# Side-chain swaps in a nanobody against a Nostoc LprI family protein

The starting design is a 125-residue nanobody (VHH) modelled against a helical face of a lysozyme inhibitor LprI family protein from Nostoc sp.

Target sequence: MTLVQKLNCNNAQTQAGINECTELFYQNADKKLNRVYQQLLPTLESYRKQKLIAAQVASIKFRDTNCEFERSRYEGGSIALTIYFGCLENSTKLRTQQLQEYLKADPEFDKNC

Starting nanobody: QVQLVESGGGVVQTGDSLMLSCTVSGHTSTIKAMGWFRQTPRKQREFVAAISRRDGSTIYGNSVKGRFTVSRDNAKNMVYLRMNSLKPEDTAVYFCAVNKMGAVDPEDEEVYLYWGQGTQVTVSS

This is the structural model for those sequences.
Amino acid sequence: MTLVQKLNCNNAQTQAGINECTELFYQNADKKLNRVYQQLLPTLESYRKQKLIAAQVASIKFRDTNCEFERSRYEGGSIALTIYFGCLENSTKLRTQQLQEYLKADPEFDKNC
Amino acid sequence: QVQLVESGGGVVQTGDSLMLSCTVSGHTSTIKAMGWFRQTPRKQREFVAAISRRDGSTIYGNSVKGRFTVSRDNAKNMVYLRMNSLKPEDTAVYFCAVNKMGAVDPEDEEVYLYWGQGTQVTVSS
């Protein structure tokens, strides 16, 4: 009844089950972000690596603080966690897309300048 | 999102050992590494040690290598710093910090997103 059905993310019916699944979706998105970031870093010259590292730190800090702002509308309610993790997942997916575009756009073009 | 609290600081004598603890709470599932830094009033923050959450691999600052050991307990969300053979120059406020990024330089304080408030360690002559 409770344990197995709470983990069924296609049919979560309780607020606690929905929150647990939304957190899992964020965690999976974060794992993918980390994989793409790790693929991109070694393709860059040292000076560009430093710029990407700084951008990634800022991106993660913005994600965390912005989603805390979004959740603050529902302070103390269990729906706040659904809003929070949904915000985190979406923001993480958008950043992953940006990094994937950098991988596709290999900068060999600028080597001869 | 993540809160860190250090404990275990105090006043000890040269040659003594001390163990610091850091309790990590909040939304910890995306933490990649945990680190220890230290600061005196007149100096920039100095890297002490870091440990990977995934595989437990460690890295140490040169001034503490061989004397300090970092360890973690992922189930309890704790990170520890065992400090042996303490010297007066180890006197500092010790901070724990967390990193949420893979494949970054763990010695670079700029990659750590959340920090504790610190615990004072004083080593007397």
């Amino acid at each position: 009844m409770t344990l197995v059905q709470k983990l069924n993310c296609n049919n979560a019916q309780t607020q606690a089950g929905i929150n647990e699944c939304t957190e899992l979706f964020y965690q999976n998105a974060d794992k993918k972000l980390n994989r793409v970031y790790q693929q991109l870093l070694p393709t860059l010259e040292s000076y560009r690596k430093q710029k990407l590292i700084a951008a990634q730190v800022a991106s993660i800090k913005f994600r965390d603080t912005n989603c805390e702002f979004e959740r603050s509308r529902y302070e103390g309610g269990s729906i706040a966690l659904t809003i929070y993790f949904g915000c985190l997942e979406n923001s993480t997916k958008l950043r992953t897309q940006q990094l994937q575009e950098y991988l596709k756009a290999d900068p060999e073009f600028d080597k001869n300048c | 999102q993540v809160q860190l609290v250090e404990s275990g600081g105090g006043v000890v004598q040269t040659g003594d050992s001390l163990m610091l603890s850091c309790t990590v709470s909040g939304h910890t599932s995306t933490i990649k590494a945990m680190g220890w830094f230290r600061q005196t009033p007149r100096k920039q923050r100095e890297f002490v040690a870091a440990i990977s959450r995934r595989d437990g691999s460690t890295i140490y600052g040169n001034s503490v290598k061989g004397r300090f050991t970092v360890s973690r307990d992922n189930a309890k969300n704790m990170v520890y710093l065992r400090m042996n053979s303490l010297k007066p120059e180890d006197t500092a406020v010790y901070f724990c910090a967390v990193n949420k990024m893979g494949a970054v330089d763990p010695e670079d304080e700029e990659v750590y997103l959340y920090w504790g408030q610190g615990t004072q360690v004083t080593v007397s002559s």

All structures and changes in binding described here are computed predictions, not measurements. Residues are numbered sequentially along each chain, not by an antibody scheme.

In CDR1, Ser29 and Thr30 hydrogen-bond to target Gln27 and Tyr26, Lys32 forms a salt bridge with target Asp30, and His27 lies against target Tyr84 and Phe85 while bonding to Arg71. In CDR3, Met101 rests on a largely hydrophobic patch of target Tyr37, Ile53, Gln56, Val57 and Ile60, which the binder's Val104, Val111 and Leu113 also touch. Binder Gln1, Lys100 and Tyr114 converge on target Asp64.

## S29T, T30K and L113F

Binder Ser29 bonds to target Gln27, and Thr30 contacts target Tyr26 and Asp30. Binder Leu113 lies against target Ile60 and Lys61, with a backbone hydrogen bond to the latter. With all three swapped, predicted affinity falls sharply, and the starting design is kept. The variant cannot be placed reliably on the target, so its contacts are unknown and no single swap can be blamed.

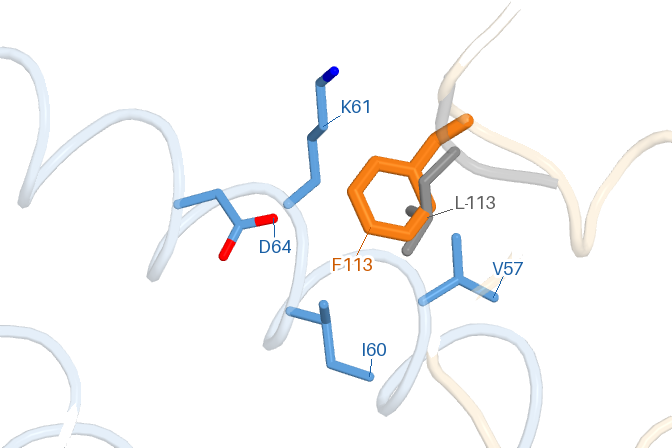
L113F, laid onto the earlier design's pose near target Val57, Ile60, Lys61 and Asp64, with the old side chain gray, the new one orange and target residues blue. In every panel, a dashed line is a polar contact in that particular model; the description keeps to bonds found in a majority of the models.

## K32W and Y114R

These swaps replace binder Lys32, which pairs with target Asp30 and touches Asn34, and binder Tyr114, which hydrogen-bonds to target Asp64. Together they are predicted to be very harmful and are dropped. No dependable binding geometry emerges. Tryptophan cannot form the salt bridge, which may contribute, but its effect is not separated from that of Y114R.

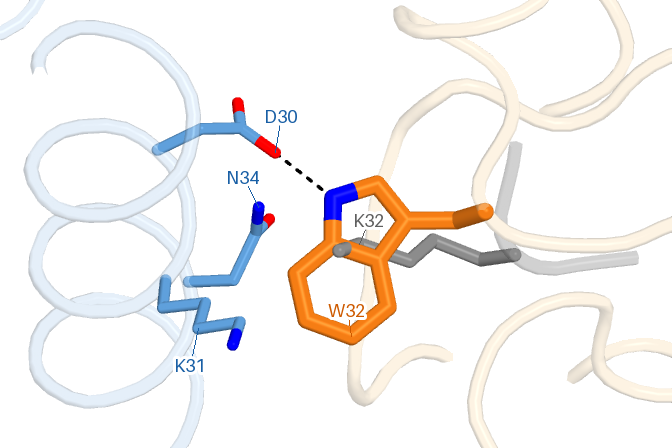
K32W beside target Asp30, Lys31 and Asn34.

## T30K and A103T

Binder Thr30 bonds to target Tyr26 and rests against Asp30, while binder Ala103 touches target Gln38. Computed binding goes down steeply when both are swapped, and the complex is too uncertain to read. Both variants containing T30K fare badly, suggesting that a long lysine fits poorly in threonine's place, though neither tests it alone.

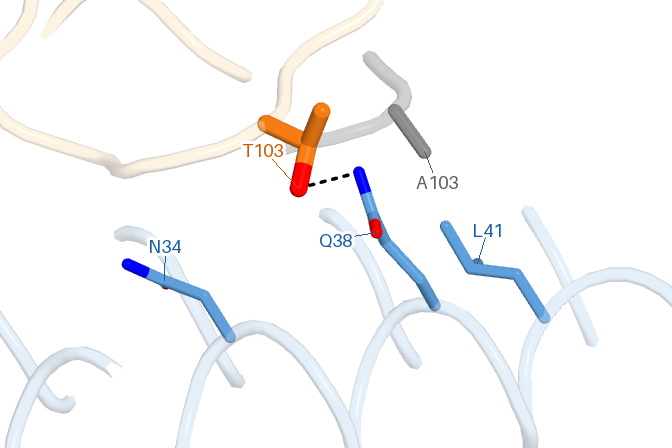
A103T near target Asn34, Gln38 and Leu41.

## L113V

This swap shortens the binder leucine that meets target Ile60 and Lys61. It is predicted to be neutral, and the starting design stays. Valine reaches both residues without the backbone bond to Lys61. Elsewhere, binder Gln1 leaves target Asp64, and its bond to Tyr84 becomes a backbone one. A smaller aliphatic side chain appears sufficient here.

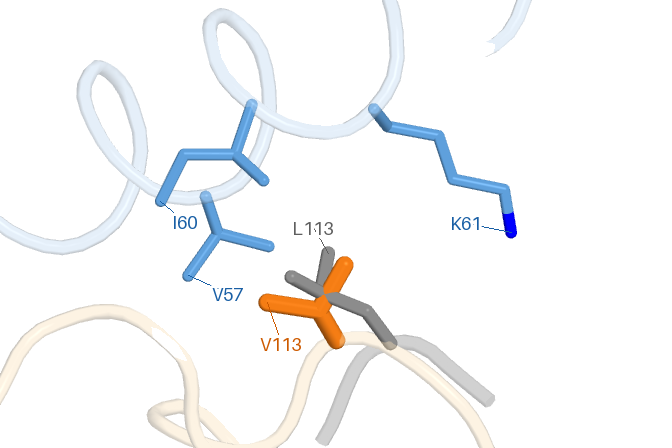
L113V with target Val57, Ile60 and Lys61.

## A103T, E110M and V111W

In the binder's CDR3, Ala103 touches target Gln38, Glu110 grazes target Val57, and Val111 sits against that same valine. The triple swap is predicted to be strongly deleterious and is not kept. Tryptophan may be too large for the space beside Val57, but without a trustworthy model of the complex this is conjecture.

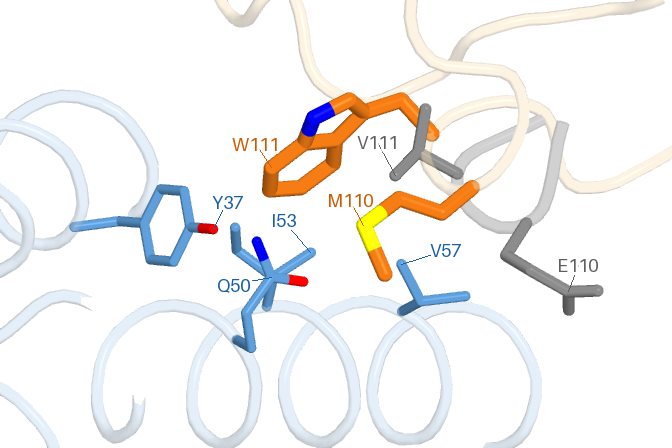
V111W and E110M near target Tyr37, Gln50, Ile53 and Val57.

## E110A

Binder Glu110, which only brushes target Val57, is trimmed to alanine. Predicted affinity is essentially unchanged, so the starting design remains the best so far. Alanine makes the same marginal contact, suggesting that the carboxylate contributes little.

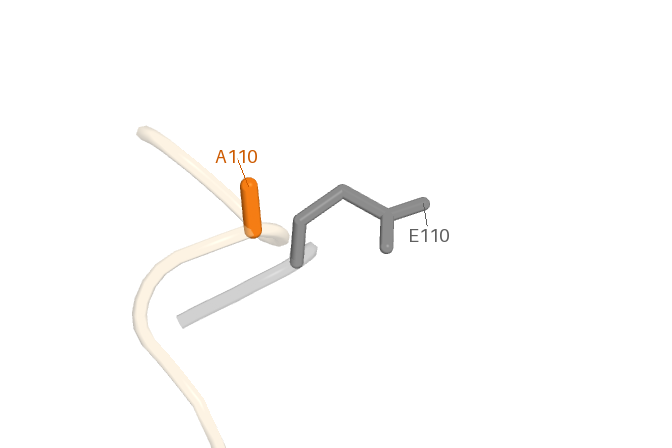
E110A, with no target residue close enough to be drawn.

## K100Y, E110A and L113V

Binder Lys100 forms a salt bridge with target Asp64 but also lies near the positive charge of target Arg63. Its swap is combined with those of Glu110, at the edge of target Val57, and Leu113, against target Ile60 and Lys61. Predicted affinity rises greatly, and this variant becomes the best design so far.

Tyr100 rests on target Ile60, and Val113 spans target Val57, Ile60 and Lys61, while Ala110 stays peripheral. Binder Thr30 gains contact with target Gln27, Ala103 leaves target Gln38, and Gln1 loses its bond to target Tyr84. Since the other two swaps are each neutral alone, K100Y is the likeliest source, though a joint effect is possible. Relieving repulsion from Arg63 and covering Ile60 may outweigh the lost salt bridge.

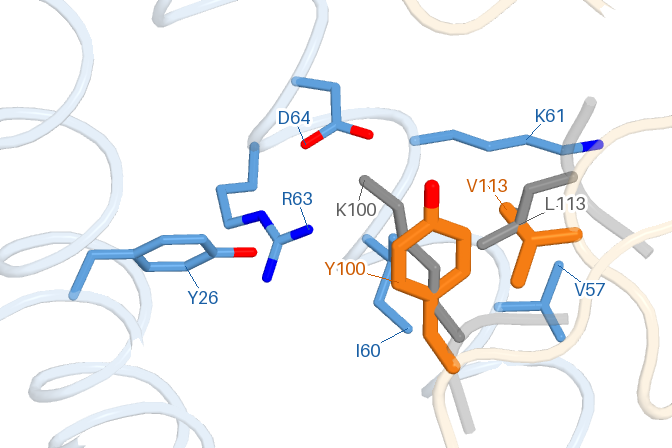
L113V and K100Y among target Tyr26, Val57, Ile60, Lys61, Arg63 and Asp64.

## S29N, T30A and A110L

In the best design so far, Ser29 hydrogen-bonds to target Glu23 and Gln27, Thr30 bonds to target Tyr26, and Ala110 skims target Ile53 and Val57. Swapping all three is predicted to be very harmful, and none is carried forward. The variant's placement is unresolved. Alanine lacks threonine's hydroxyl, so a disrupted CDR1 hydrogen-bond network is one plausible cause.

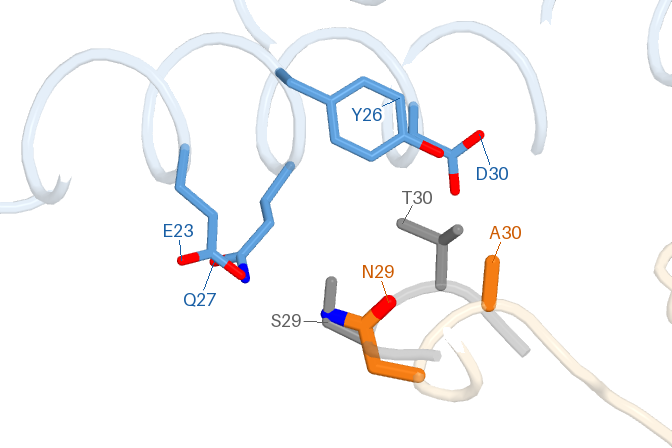
T30A and S29N beside target Glu23, Tyr26, Gln27 and Asp30.

## Y100W

Binder Tyr100, lying on target Ile60, is exchanged for a larger aromatic residue. Computed binding goes down markedly, so tyrosine stays. Tryptophan still touches Ile60, binder Val113 gains a backbone bond to target Lys61, and the backbone bond of Gln1 moves from target Glu68 to Tyr84. These contacts do not explain the loss. The indole may fit less well, or the tyrosine hydroxyl may matter.

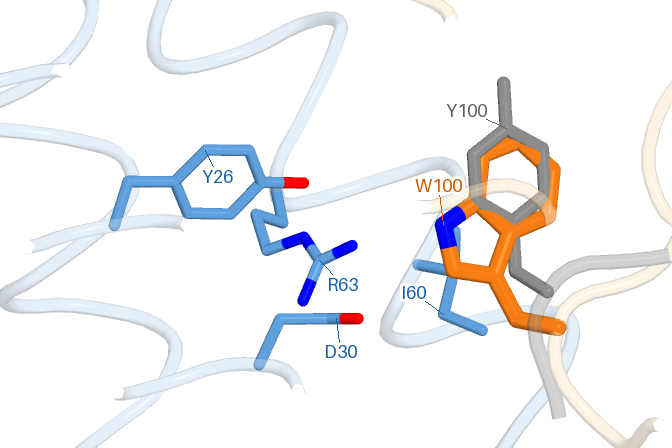
Y100W near target Tyr26, Asp30, Ile60 and Arg63.

## H27R

Binder His27 now hydrogen-bonds to target Asp64 and lies against Tyr84 and Leu88. With arginine in its place, predicted affinity falls, and the swap is dropped. Arg27 forms a salt bridge with Asp64 and bonds to target Tyr26, but it leaves Tyr84 and Leu88 and approaches target Arg63. As with Lys100, the neighboring positive charge may offset the salt bridge, and the lost hydrophobic contact probably adds to the cost.

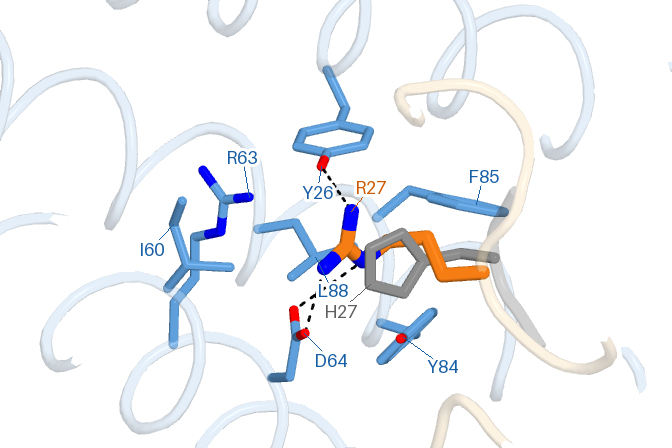
H27R among target Tyr26, Arg63, Asp64, Tyr84, Phe85 and Leu88.

## H27V and D108N

This variant replaces binder His27, which contacts target Asp64, Tyr84 and Leu88, and binder Asp108, which has no lasting contact with the target. The pair is predicted to be beneficial, and both swaps enter the best design so far.

Val27 nestles against target Tyr84 and Phe85, while Asn108 stays off the interface. The backbone bond of binder Gln1 shifts from target Glu68 to Tyr84. A compact nonpolar side chain plausibly suits the aromatic rings, but removing the charge at position 108 may also contribute.

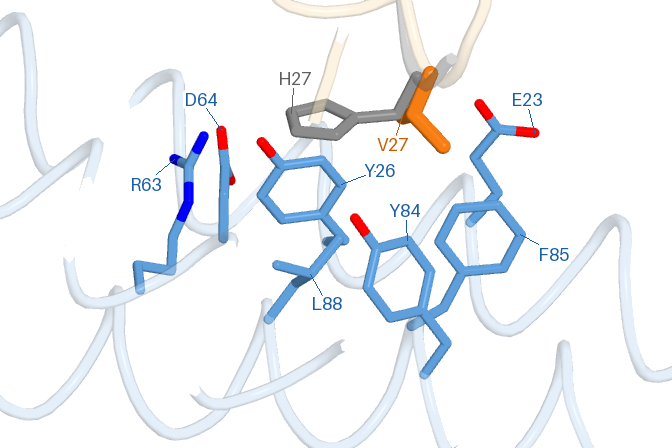
H27V among target Tyr26, Arg63, Asp64, Tyr84, Phe85 and Leu88.

## S29Q and A110Y

Binder Ser29 bonds to target Glu23 and Gln27, whereas Ala110 scarcely reaches target Ile53 and Val57. Enlarging both sends computed binding far down, and the variant is set aside. Gln29 still touches Gln27 but makes neither hydrogen bond, and Tyr110 remains marginal. The lost bonds are the most visible explanation, although a cost from the tyrosine cannot be excluded.

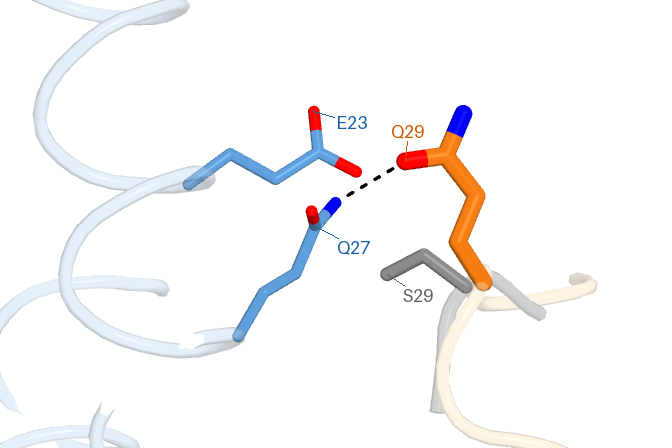
S29Q beside target Glu23 and Gln27.

## N99E

Binder Asn99 makes no persistent contact with the target. Its swap to glutamate is predicted to be helpful and is carried forward. Glu99 has no stable target partner either, but binder Gly102 gains a backbone hydrogen bond to target Gln38, and Val104 loses contact with target Leu41. The effect is probably indirect, perhaps through the conformation of CDR3.

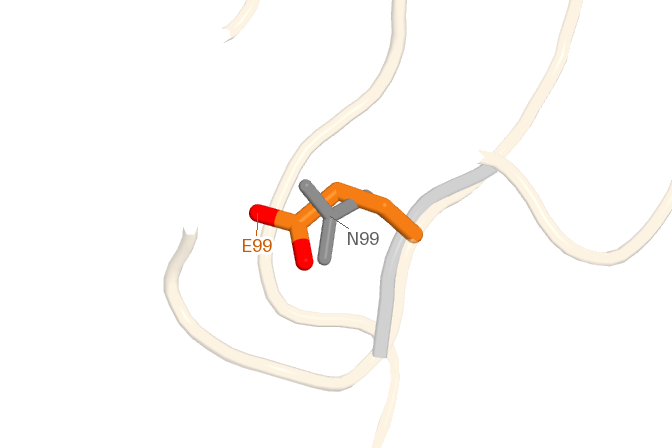
N99E, with no target residue near enough to be shown.

## G102N

This swap adds a side chain to binder Gly102, which has a backbone bond to target Gln38. Computed binding holds level, and glycine is retained. Asparagine keeps the same bond, consistent with an interaction that needs no particular side chain.

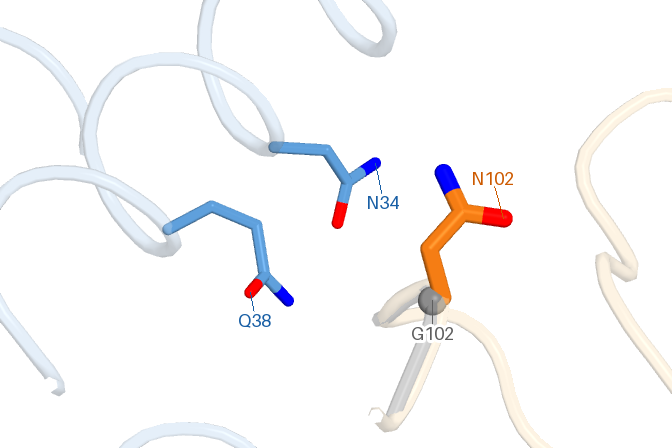
G102N near target Asn34 and Gln38.

## K32R

Binder Lys32, the salt-bridge partner of target Asp30, becomes arginine. The swap is predicted to be harmless but brings no gain, so lysine stays. Arg32 preserves the bridge, suggesting that positive charge matters more here than the shape of the group carrying it.

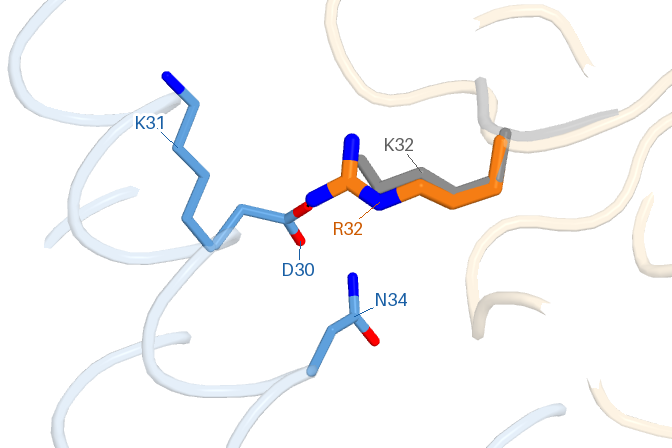
K32R beside target Asp30, Lys31 and Asn34.

## V27H, Y100F and V113L

Binder Val27 lies against target Tyr84 and Phe85, Tyr100 covers target Ile60 and has a backbone bond to Asn34, and Val113 spans target Val57, Ile60 and Lys61. Predicted affinity falls substantially with the three swaps, and the best design so far is unchanged.

His27 touches Tyr84 but not Phe85, and binder Ser29 and Thr30 no longer press against target Gln27. Phe100 and Leu113 keep their predecessors' contacts. Looser CDR1 packing or the missing tyrosine hydroxyl could be responsible, but this variant does not separate them.

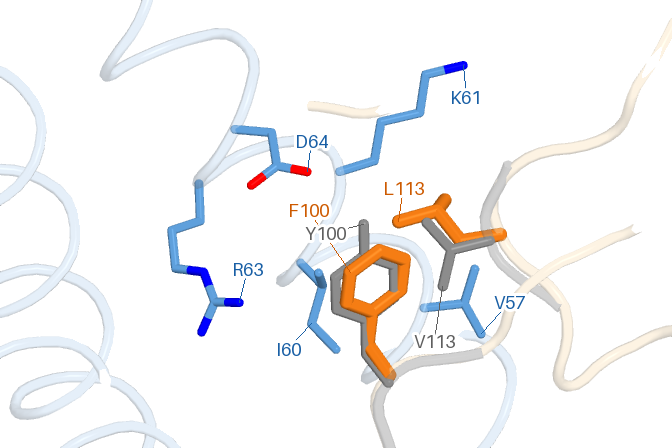
V113L and Y100F with target Val57, Ile60, Lys61, Arg63 and Asp64.

## The final design

The best design overall carries H27V, N99E, K100Y, D108N, E110A and L113V. Its computed binding is far better than that of the starting design, and its interface is predicted with confidence.

Final nanobody: QVQLVESGGGVVQTGDSLMLSCTVSGVTSTIKAMGWFRQTPRKQREFVAAISRRDGSTIYGNSVKGRFTVSRDNAKNMVYLRMNSLKPEDTAVYFCAVEYMGAVDPENEAVYVYWGQGTQVTVSS

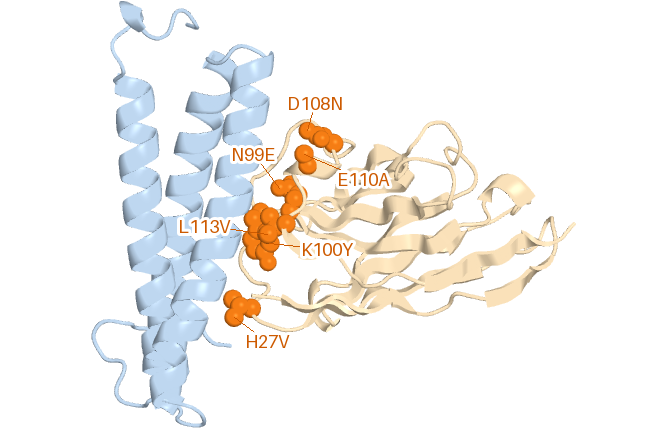
The whole final complex, with the target pale blue, the binder pale orange and side chains that differ from the start as orange spheres.

## What this target wants from a binder

The predictions favor uncharged side chains over the target's hydrophobic patches. Binder Tyr100, Met101 and Val113 cover the surface around target Val57 and Ile60, and Val27 meets target Tyr84 and Phe85. Tyrosine is strongly preferred to tryptophan at position 100, while valine and leucine perform alike at 113 when compared directly. Met101 is never varied, so its role is inferred from contacts alone.

At the polar contacts, the favored designs keep small hydroxyl residues at binder positions 29 and 30, facing target Glu23, Tyr26 and Gln27, and keep Tyr114 bonded to target Asp64. Either lysine or arginine at 32 serves target Asp30. Glutamate is favored at binder position 99 despite lacking a steady contact, while alanine at 110 and asparagine at 102 are tolerated.

The predictions argue against reaching for target Asp64 with a positive side chain from position 27, and probably from 100, because target Arg63 lies alongside. Replacing binder Ser29 or Thr30, or placing tryptophan at 32 or 111, also looks risky, although that evidence comes only from combined swaps.